The target is the ATP-dependent Clp protease adaptor ClpS from Pseudonocardiaceae.

Target sequence (residues cited without a prefix): MMARERAWVVQLHDDDINTIEGVVYVLHEVLGFPIEGGVQAARDVDKNGTAVLGRYESQEHAEALVAQLQIFGLWASMKWT

Starting antibody Fv (heavy chain H: and light chain L:, each numbered sequentially): VH: QVQLVQSGAEVKKPGESVKVSCKASGYTFTDSFIHWVRQAPGQGLEWMGWINVKNGLTQYNEKFKGRVTITADKSTSTAYMELSSLRSEDTAVYYCARLPDPLDYWGQGTTVTVSS VL: DIQMTQSPSSLSASVGDRVTITCKASQNTTYYLAWYQQKPGKAPKLLISSTTTLQSGVPSRFSGSGSGTDFTLTISSLQPEDFATYFCQQHDGPLVTFGQGTKVEIK

Folding the sequences together gives this model.
């Protein structure tokens, strides 16, 4: 089985600082998620402690997303899978 | 009342660039993202990128890396998409759009023909 | 980037038939899925937003369902005006991806 879909995975992590509404604001107003998608991602973070926000072939694109999340005070990371 | 009105058809030669405009009306221009989507003859829809008009942030489809630039002019409520180093396979109808949240709005499309 | 694979790529059906079009995401990260109808020479038209939400003015014979990686558009009783190409559209984080399209031919 070929592993053709390796990617840089960006994750948003639960924290004790940001409200669900604040997370949705950043996802929607800054990053262009539709509101329903932003709400579902925020709920997944609350429920599971983490949510995947994107998968990128480009390390540069993953780093840019993480940086944008971090500028707005969200806890995010990236990893190669 | 929301309208996206695009510039007219273009005929280009390989290696040239094209810049398509999209004039927005009927809403506050900085309240929404502008997306660019193209469709080659007989083909599907292909997302090119977006601009967050409020802050100028852009995202691009990696397929177009280095060839596409999306900009916006708040003073004229106009977004632009420029595609450089044109090839024959860039022949398509180019749309600007506000994608759903919750409603979608599309420009009328701009035909770009690239022929030698 | 997440690929959206539509199937079938085309189909031919009779008026009154139930038609099912599927989109599959390559990975289980799709938070938003929409369906569009496009007729020749026109811009796409939104039918279904957020997987299941029928847009105003869209006939109730259209419905959407799905979760995770598998999403479905259903036309319960195909009408002559439903001849068109249908696309799914998702967000992969800040990126947007369309499916390849499904051309529906009547008869």

All structures and binding changes here are computed by a model that assesses predicted interfaces, and none is measured.

What does H:D101S, in CDR-H3, do to the starting template? It is predicted to diminish binding greatly. The aspartate hydrogen-bonds to H28 and rests against H28 and P34, although it lies near the like-charged E36. Serine may be too short to replace it, but the variant has no reliable pose in which to check.

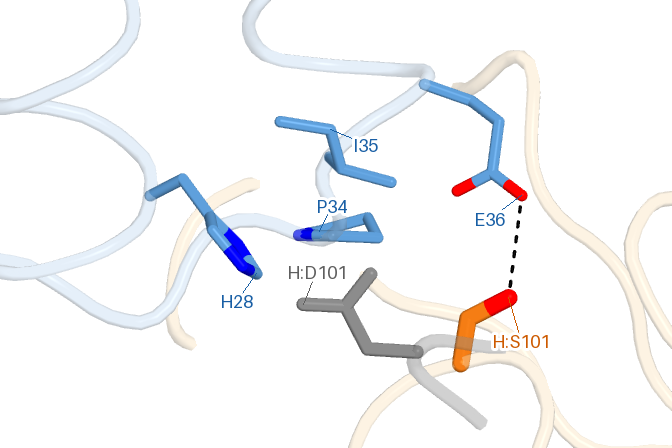
H:D101S beside H28, P34, I35 and E36, with the old side chain gray, the new one orange and target residues blue. The close-ups each come from a single predicted structure, whose polar contacts are dashed; some don't hold up in repeat predictions, and the text doesn't count them.

How does L:T29I + L:Y32W fare in CDR-L1? The calculation strongly disfavors it. In the template, L:T29 touches V52 and R55, and L:Y32 lies against P34. Both replacements are larger and might crowd the interface, but the complex cannot be modelled confidently, and neither mutation can be blamed alone.

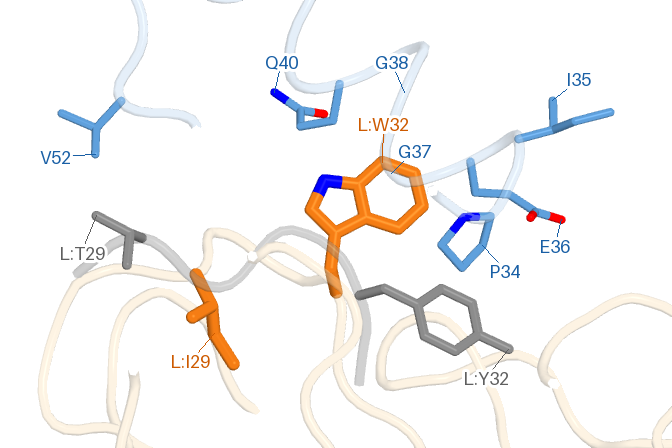
L:T29I + L:Y32W laid onto the template's pose, near P34, E36, Q40 and V52.

What about glutamine in CDR-H3, H:D101Q? Predicted binding falls steeply. Glutamine removes the charge near E36 and can still form hydrogen bonds, yet no dependable pose emerges. Together with the serine result, this suggests that polarity alone cannot replace aspartate beside H28.

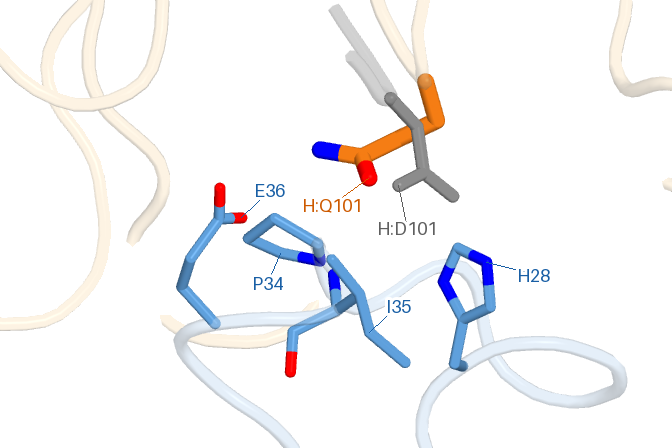
H:D101Q with target residues H28, P34, I35 and E36.

What follows from L:G93R in CDR-L3? It is heavily disfavored by the calculation. The glycine makes a backbone-to-backbone hydrogen bond with L53, while the arginine variant cannot be placed with confidence. Such a close approach of the main chains plausibly leaves little room for a long side chain.

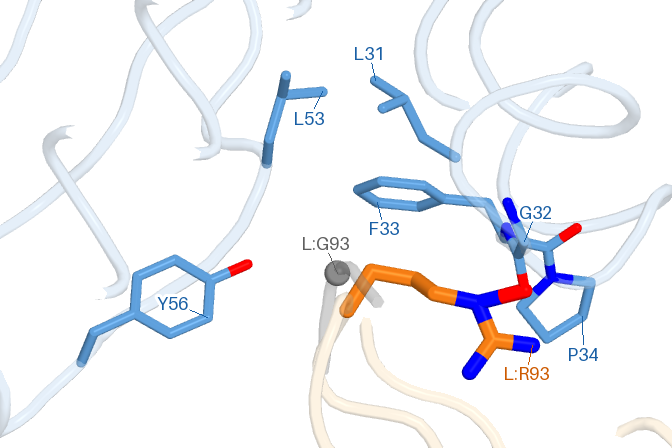
L:G93R among target residues L31, F33, L53 and Y56.

How does the same loop respond to L:G93S + L:P94I? The pair is predicted to diminish binding sharply. Serine keeps the backbone bond to L53, touches the target's F33 and adds hydrogen bonds to L53, G54 and Y56. Isoleucine retains proline's contacts with Y56 and L65 and also reaches L31, while L:Y31 stops packing against D44. These contacts, mostly gains, do not explain the result. Glycine and proline may help shape the loop.

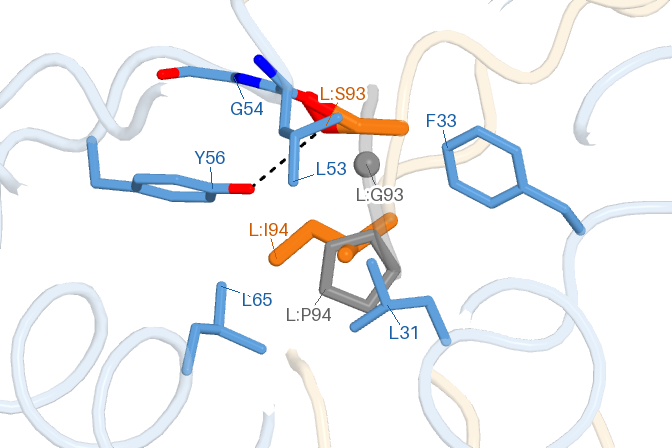
L:G93S + L:P94I with target residues L31, F33, L53, G54, Y56 and L65.

What is the effect of L:Y31D in CDR-L1? The calculation disfavors it. Tyrosine lies along G37, Q40, A41 and D44 and hydrogen-bonds to D44, whereas aspartate finds no lasting partner. The pose shifts, breaking the bonds from L:G93 to L53 and from H:E62 to H61. A negative charge may be unwelcome near the acidic E36 and D44.

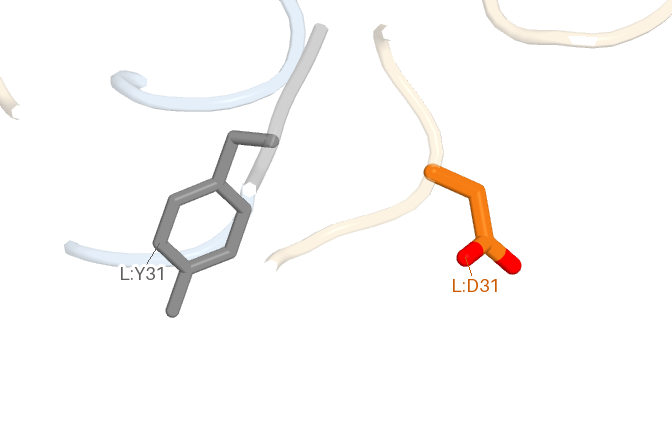
L:Y31D, with the old binder laid onto the new pose and no target residue close enough to draw.

What happens when CDR-H1 and CDR-H2 change together in H:F33E + H:L57I? Modelled binding drops far below the template's. The H:F33 ring covers E29, L31 and G32, and H:L57 touches Q68. Trading that ring for an acid beside E29 looks costly, but the variant has no trustworthy pose and the mutations are not separated.

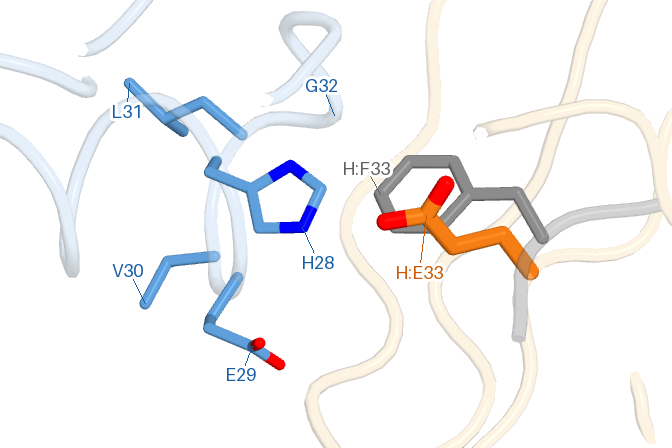
H:F33E near H28, E29, V30, L31 and G32.

Where does H:N55M, in CDR-H2, lead? It is predicted to boost binding, and the variant becomes the template. Asparagine only grazes V30, while methionine settles against both V30 and F72. Its flexible, nonpolar side chain probably suits this hydrophobic patch better than a short amide does. Elsewhere, H:E62 gains contact with Y56, and L:Q27 loses its hydrogen bond to R55.

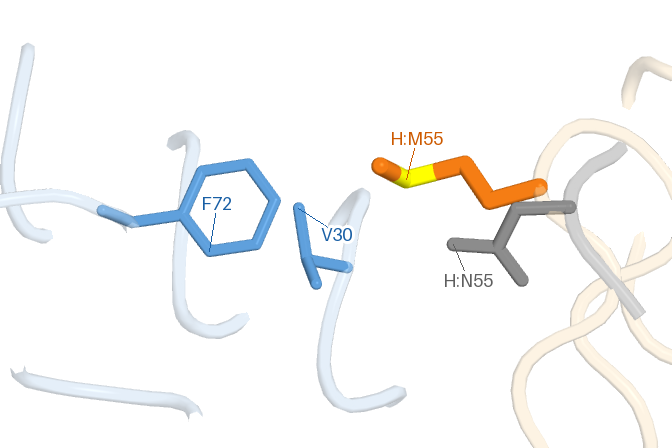
H:N55M beside V30 and F72.

How does H:N52K + L:G93R, in CDR-H2 and CDR-L3, compare with this template? It is strongly disfavored by the calculation. Both original residues hydrogen-bond to the target's backbone, H:N52 at E29 and V30 and L:G93 at L53. The variant's placement is uncertain. Since L:G93R was damaging alone, this trial says little about the lysine.

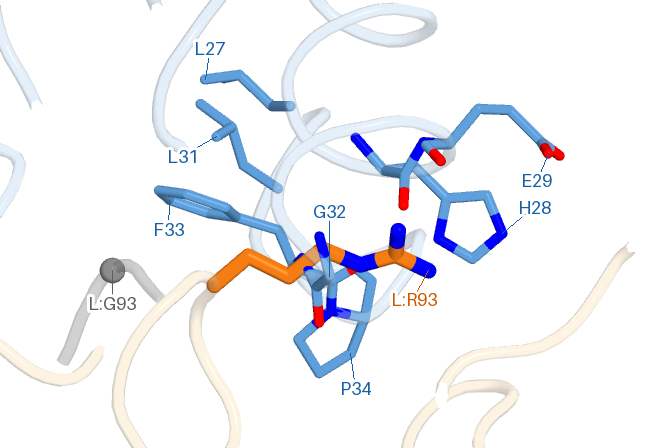
L:G93R laid onto the template's pose, near target residues L31, G32, F33 and P34.

Does L:L95I in CDR-L3 make a difference? Predicted binding is essentially unchanged, so the template keeps leucine. Either isomer rests against Y56, suggesting some tolerance for nonpolar shape here. A salt bridge from H:K54 to E29 appears and the bond from L:Q27 to R55 returns, without a clear net benefit.

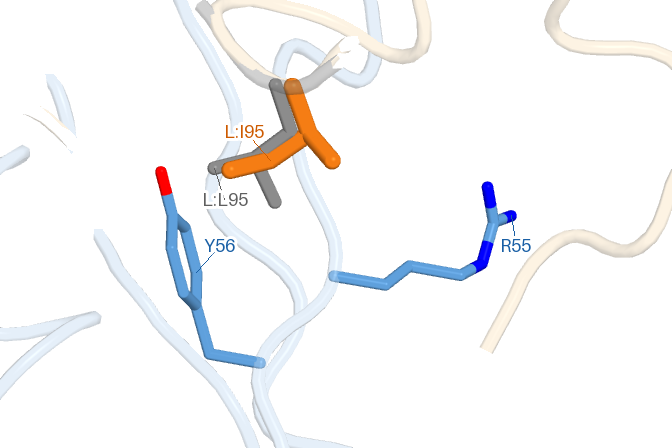
L:L95I next to R55 and Y56.

What does reversing a CDR-H3 charge with H:D101K bring? A large loss of binding is predicted. In the current template, the aspartate only brushes H28, P34 and I35. Lysine forms a salt bridge with E29, while H:E62 loses its contacts with Y56 and the E57 backbone. The contacts do not readily account for so large a drop, and they show that a new salt bridge need not improve a design.

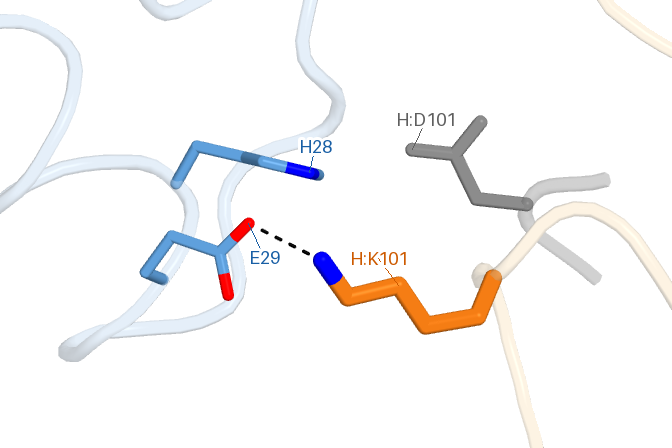
H:D101K with H28 and E29, the old binder laid onto the new pose.

How is L:Y31H + L:H91L, spanning CDR-L1 and CDR-L3, judged? The calculation disfavors the pair. Histidine at L:31 touches E36 and Q40 but lacks tyrosine's hydrogen bond to D44, and leucine at L:91 preserves the contact with P34. The pose also moves, so the cost could lie in either mutation or in the rearrangement.

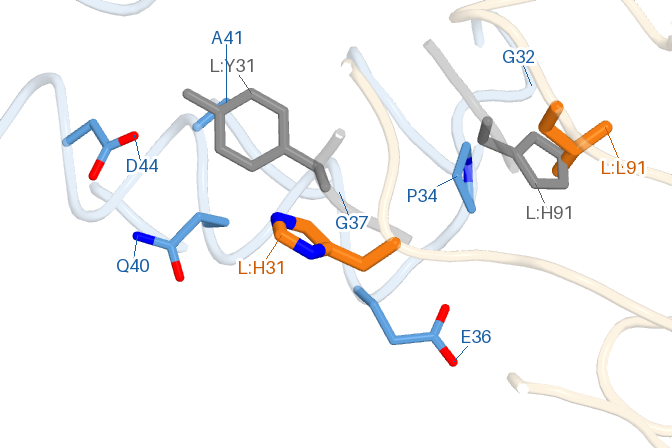
L:Y31H + L:H91L with P34, E36, Q40 and D44.

And H:F33E + L:Y31H, in the first CDR of each chain? This combination is expected to diminish binding severely. It removes the phenylalanine lying across E29 to G32 and the tyrosine bonded to D44, and no convincing pose results. Both trials containing H:F33E fare very poorly, which points toward that mutation without isolating it.

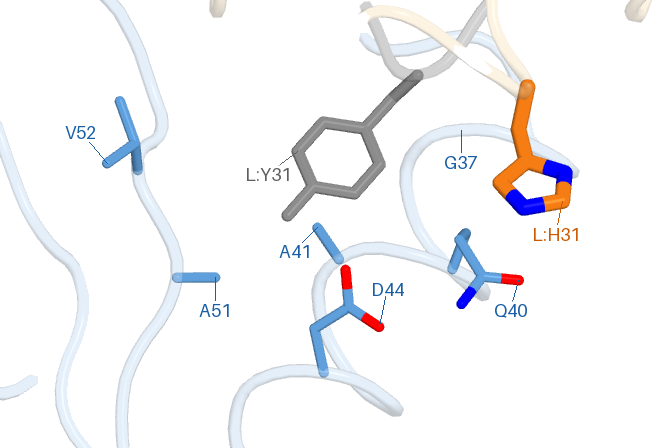
L:Y31H laid onto the template's pose, beside G37, Q40, A41 and D44.

What comes of H:F33W + L:G93K, in CDR-H1 and CDR-L3? The calculation disfavors it by a wide margin. Tryptophan enlarges the ring facing E29 to G32, and lysine adds a long side chain where glycine meets the L53 backbone. With no reliable structure the cause is open, though the arginine result suggests that lysine could be enough.

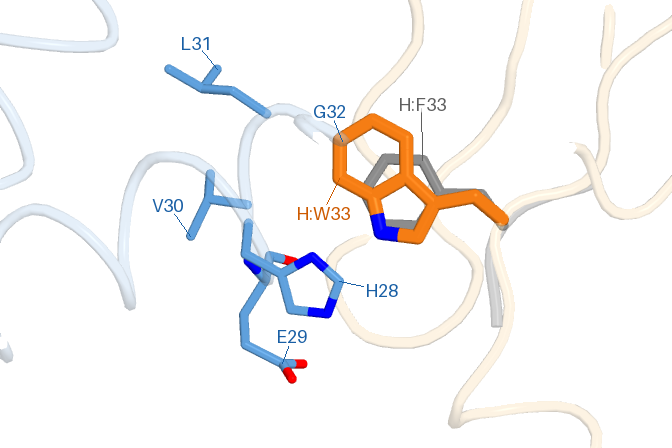
H:F33W laid onto the template's pose, near E29, V30, L31 and G32.

How does proline behave in CDR-L3, as L:G93P? It is predicted to diminish binding. Proline touches the target's F33 and its backbone accepts a hydrogen bond from Y56, while L:H91 gains contacts with G32 and the same F33. However, the backbone bond to L53 disappears. Since serine kept that bond in another disfavored variant, glycine's small size or conformational freedom may matter too.

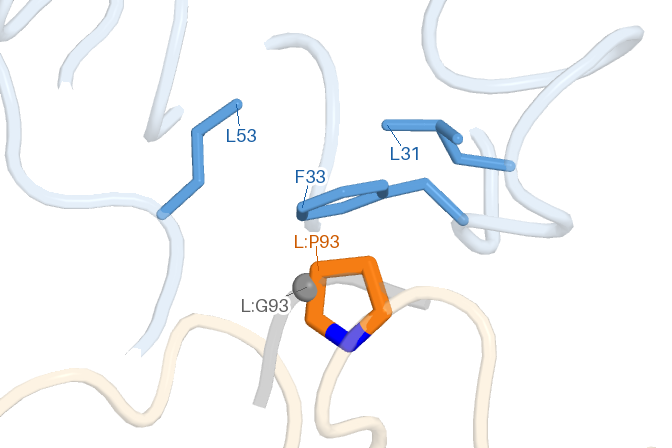
L:G93P with target residues L31, F33 and L53.

What results from replacing both CDR-L1 tyrosines, L:Y31N + L:Y32S? The pair is favored by the calculation and joins the template. Asparagine gives up tyrosine's contacts with G37, Q40, A41 and D44 and only skims E36, while serine still touches P34. The pose shifts: H:W50 gains G32 and L:D1 gains Y56, as H:L57 leaves Q68. The local contacts do not explain the gain. Smaller neutral residues may let the antibody seat differently, but neither mutation can take the credit alone.

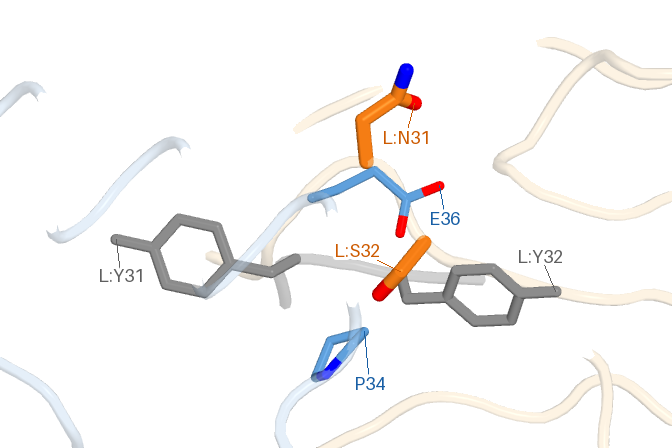
L:Y31N + L:Y32S near P34 and E36, the old binder laid onto the new pose.

The best design overall carries H:N55M + L:Y31N + L:Y32S. Its interface is modelled with confidence, and it is predicted to bind far better than the start.

Final sequence: VH: QVQLVQSGAEVKKPGESVKVSCKASGYTFTDSFIHWVRQAPGQGLEWMGWINVKMGLTQYNEKFKGRVTITADKSTSTAYMELSSLRSEDTAVYYCARLPDPLDYWGQGTTVTVSS VL: DIQMTQSPSSLSASVGDRVTITCKASQNTTNSLAWYQQKPGKAPKLLISSTTTLQSGVPSRFSGSGSGTDFTLTISSLQPEDFATYFCQQHDGPLVTFGQGTKVEIK

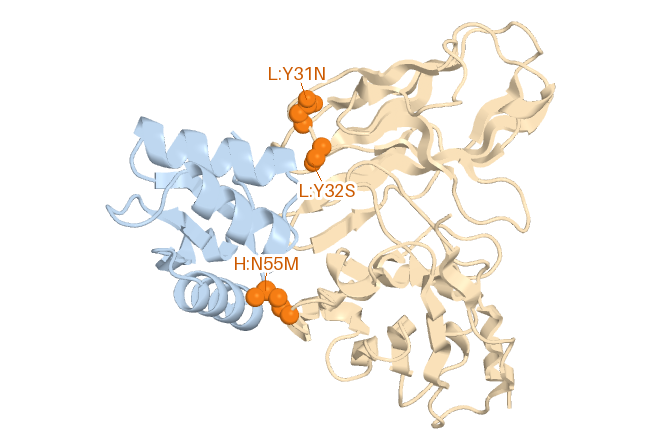
The whole final complex, with the target pale blue, the binder pale orange and the side chains changed from the start as orange spheres.

Against this target, the predictions favor nonpolar coverage around V30 and L31: methionine at H:55 for V30 and F72, with the rings of H:F33 and H:W50 over L31 and G32. In CDR-L3, L:P94 meets the target's F33 and L65, and either leucine or isoleucine at L:95 serves against Y56. Among polar residues, H:N52 bonds to the backbone of E29 and V30, and aspartate at H:101, bonded to H28, is preferred to serine, glutamine or lysine. In CDR-L1, the calculation favors small neutral side chains at L:31 and L:32, tested as an asparagine and serine pair.

The predictions argue against replacing L:G93 or putting aspartate at L:31. Less certainly, because the evidence comes from paired mutations, they also discourage glutamate at H:33 and extra bulk at L:29 and L:32. Additional contacts alone are a poor guide to predicted binding here.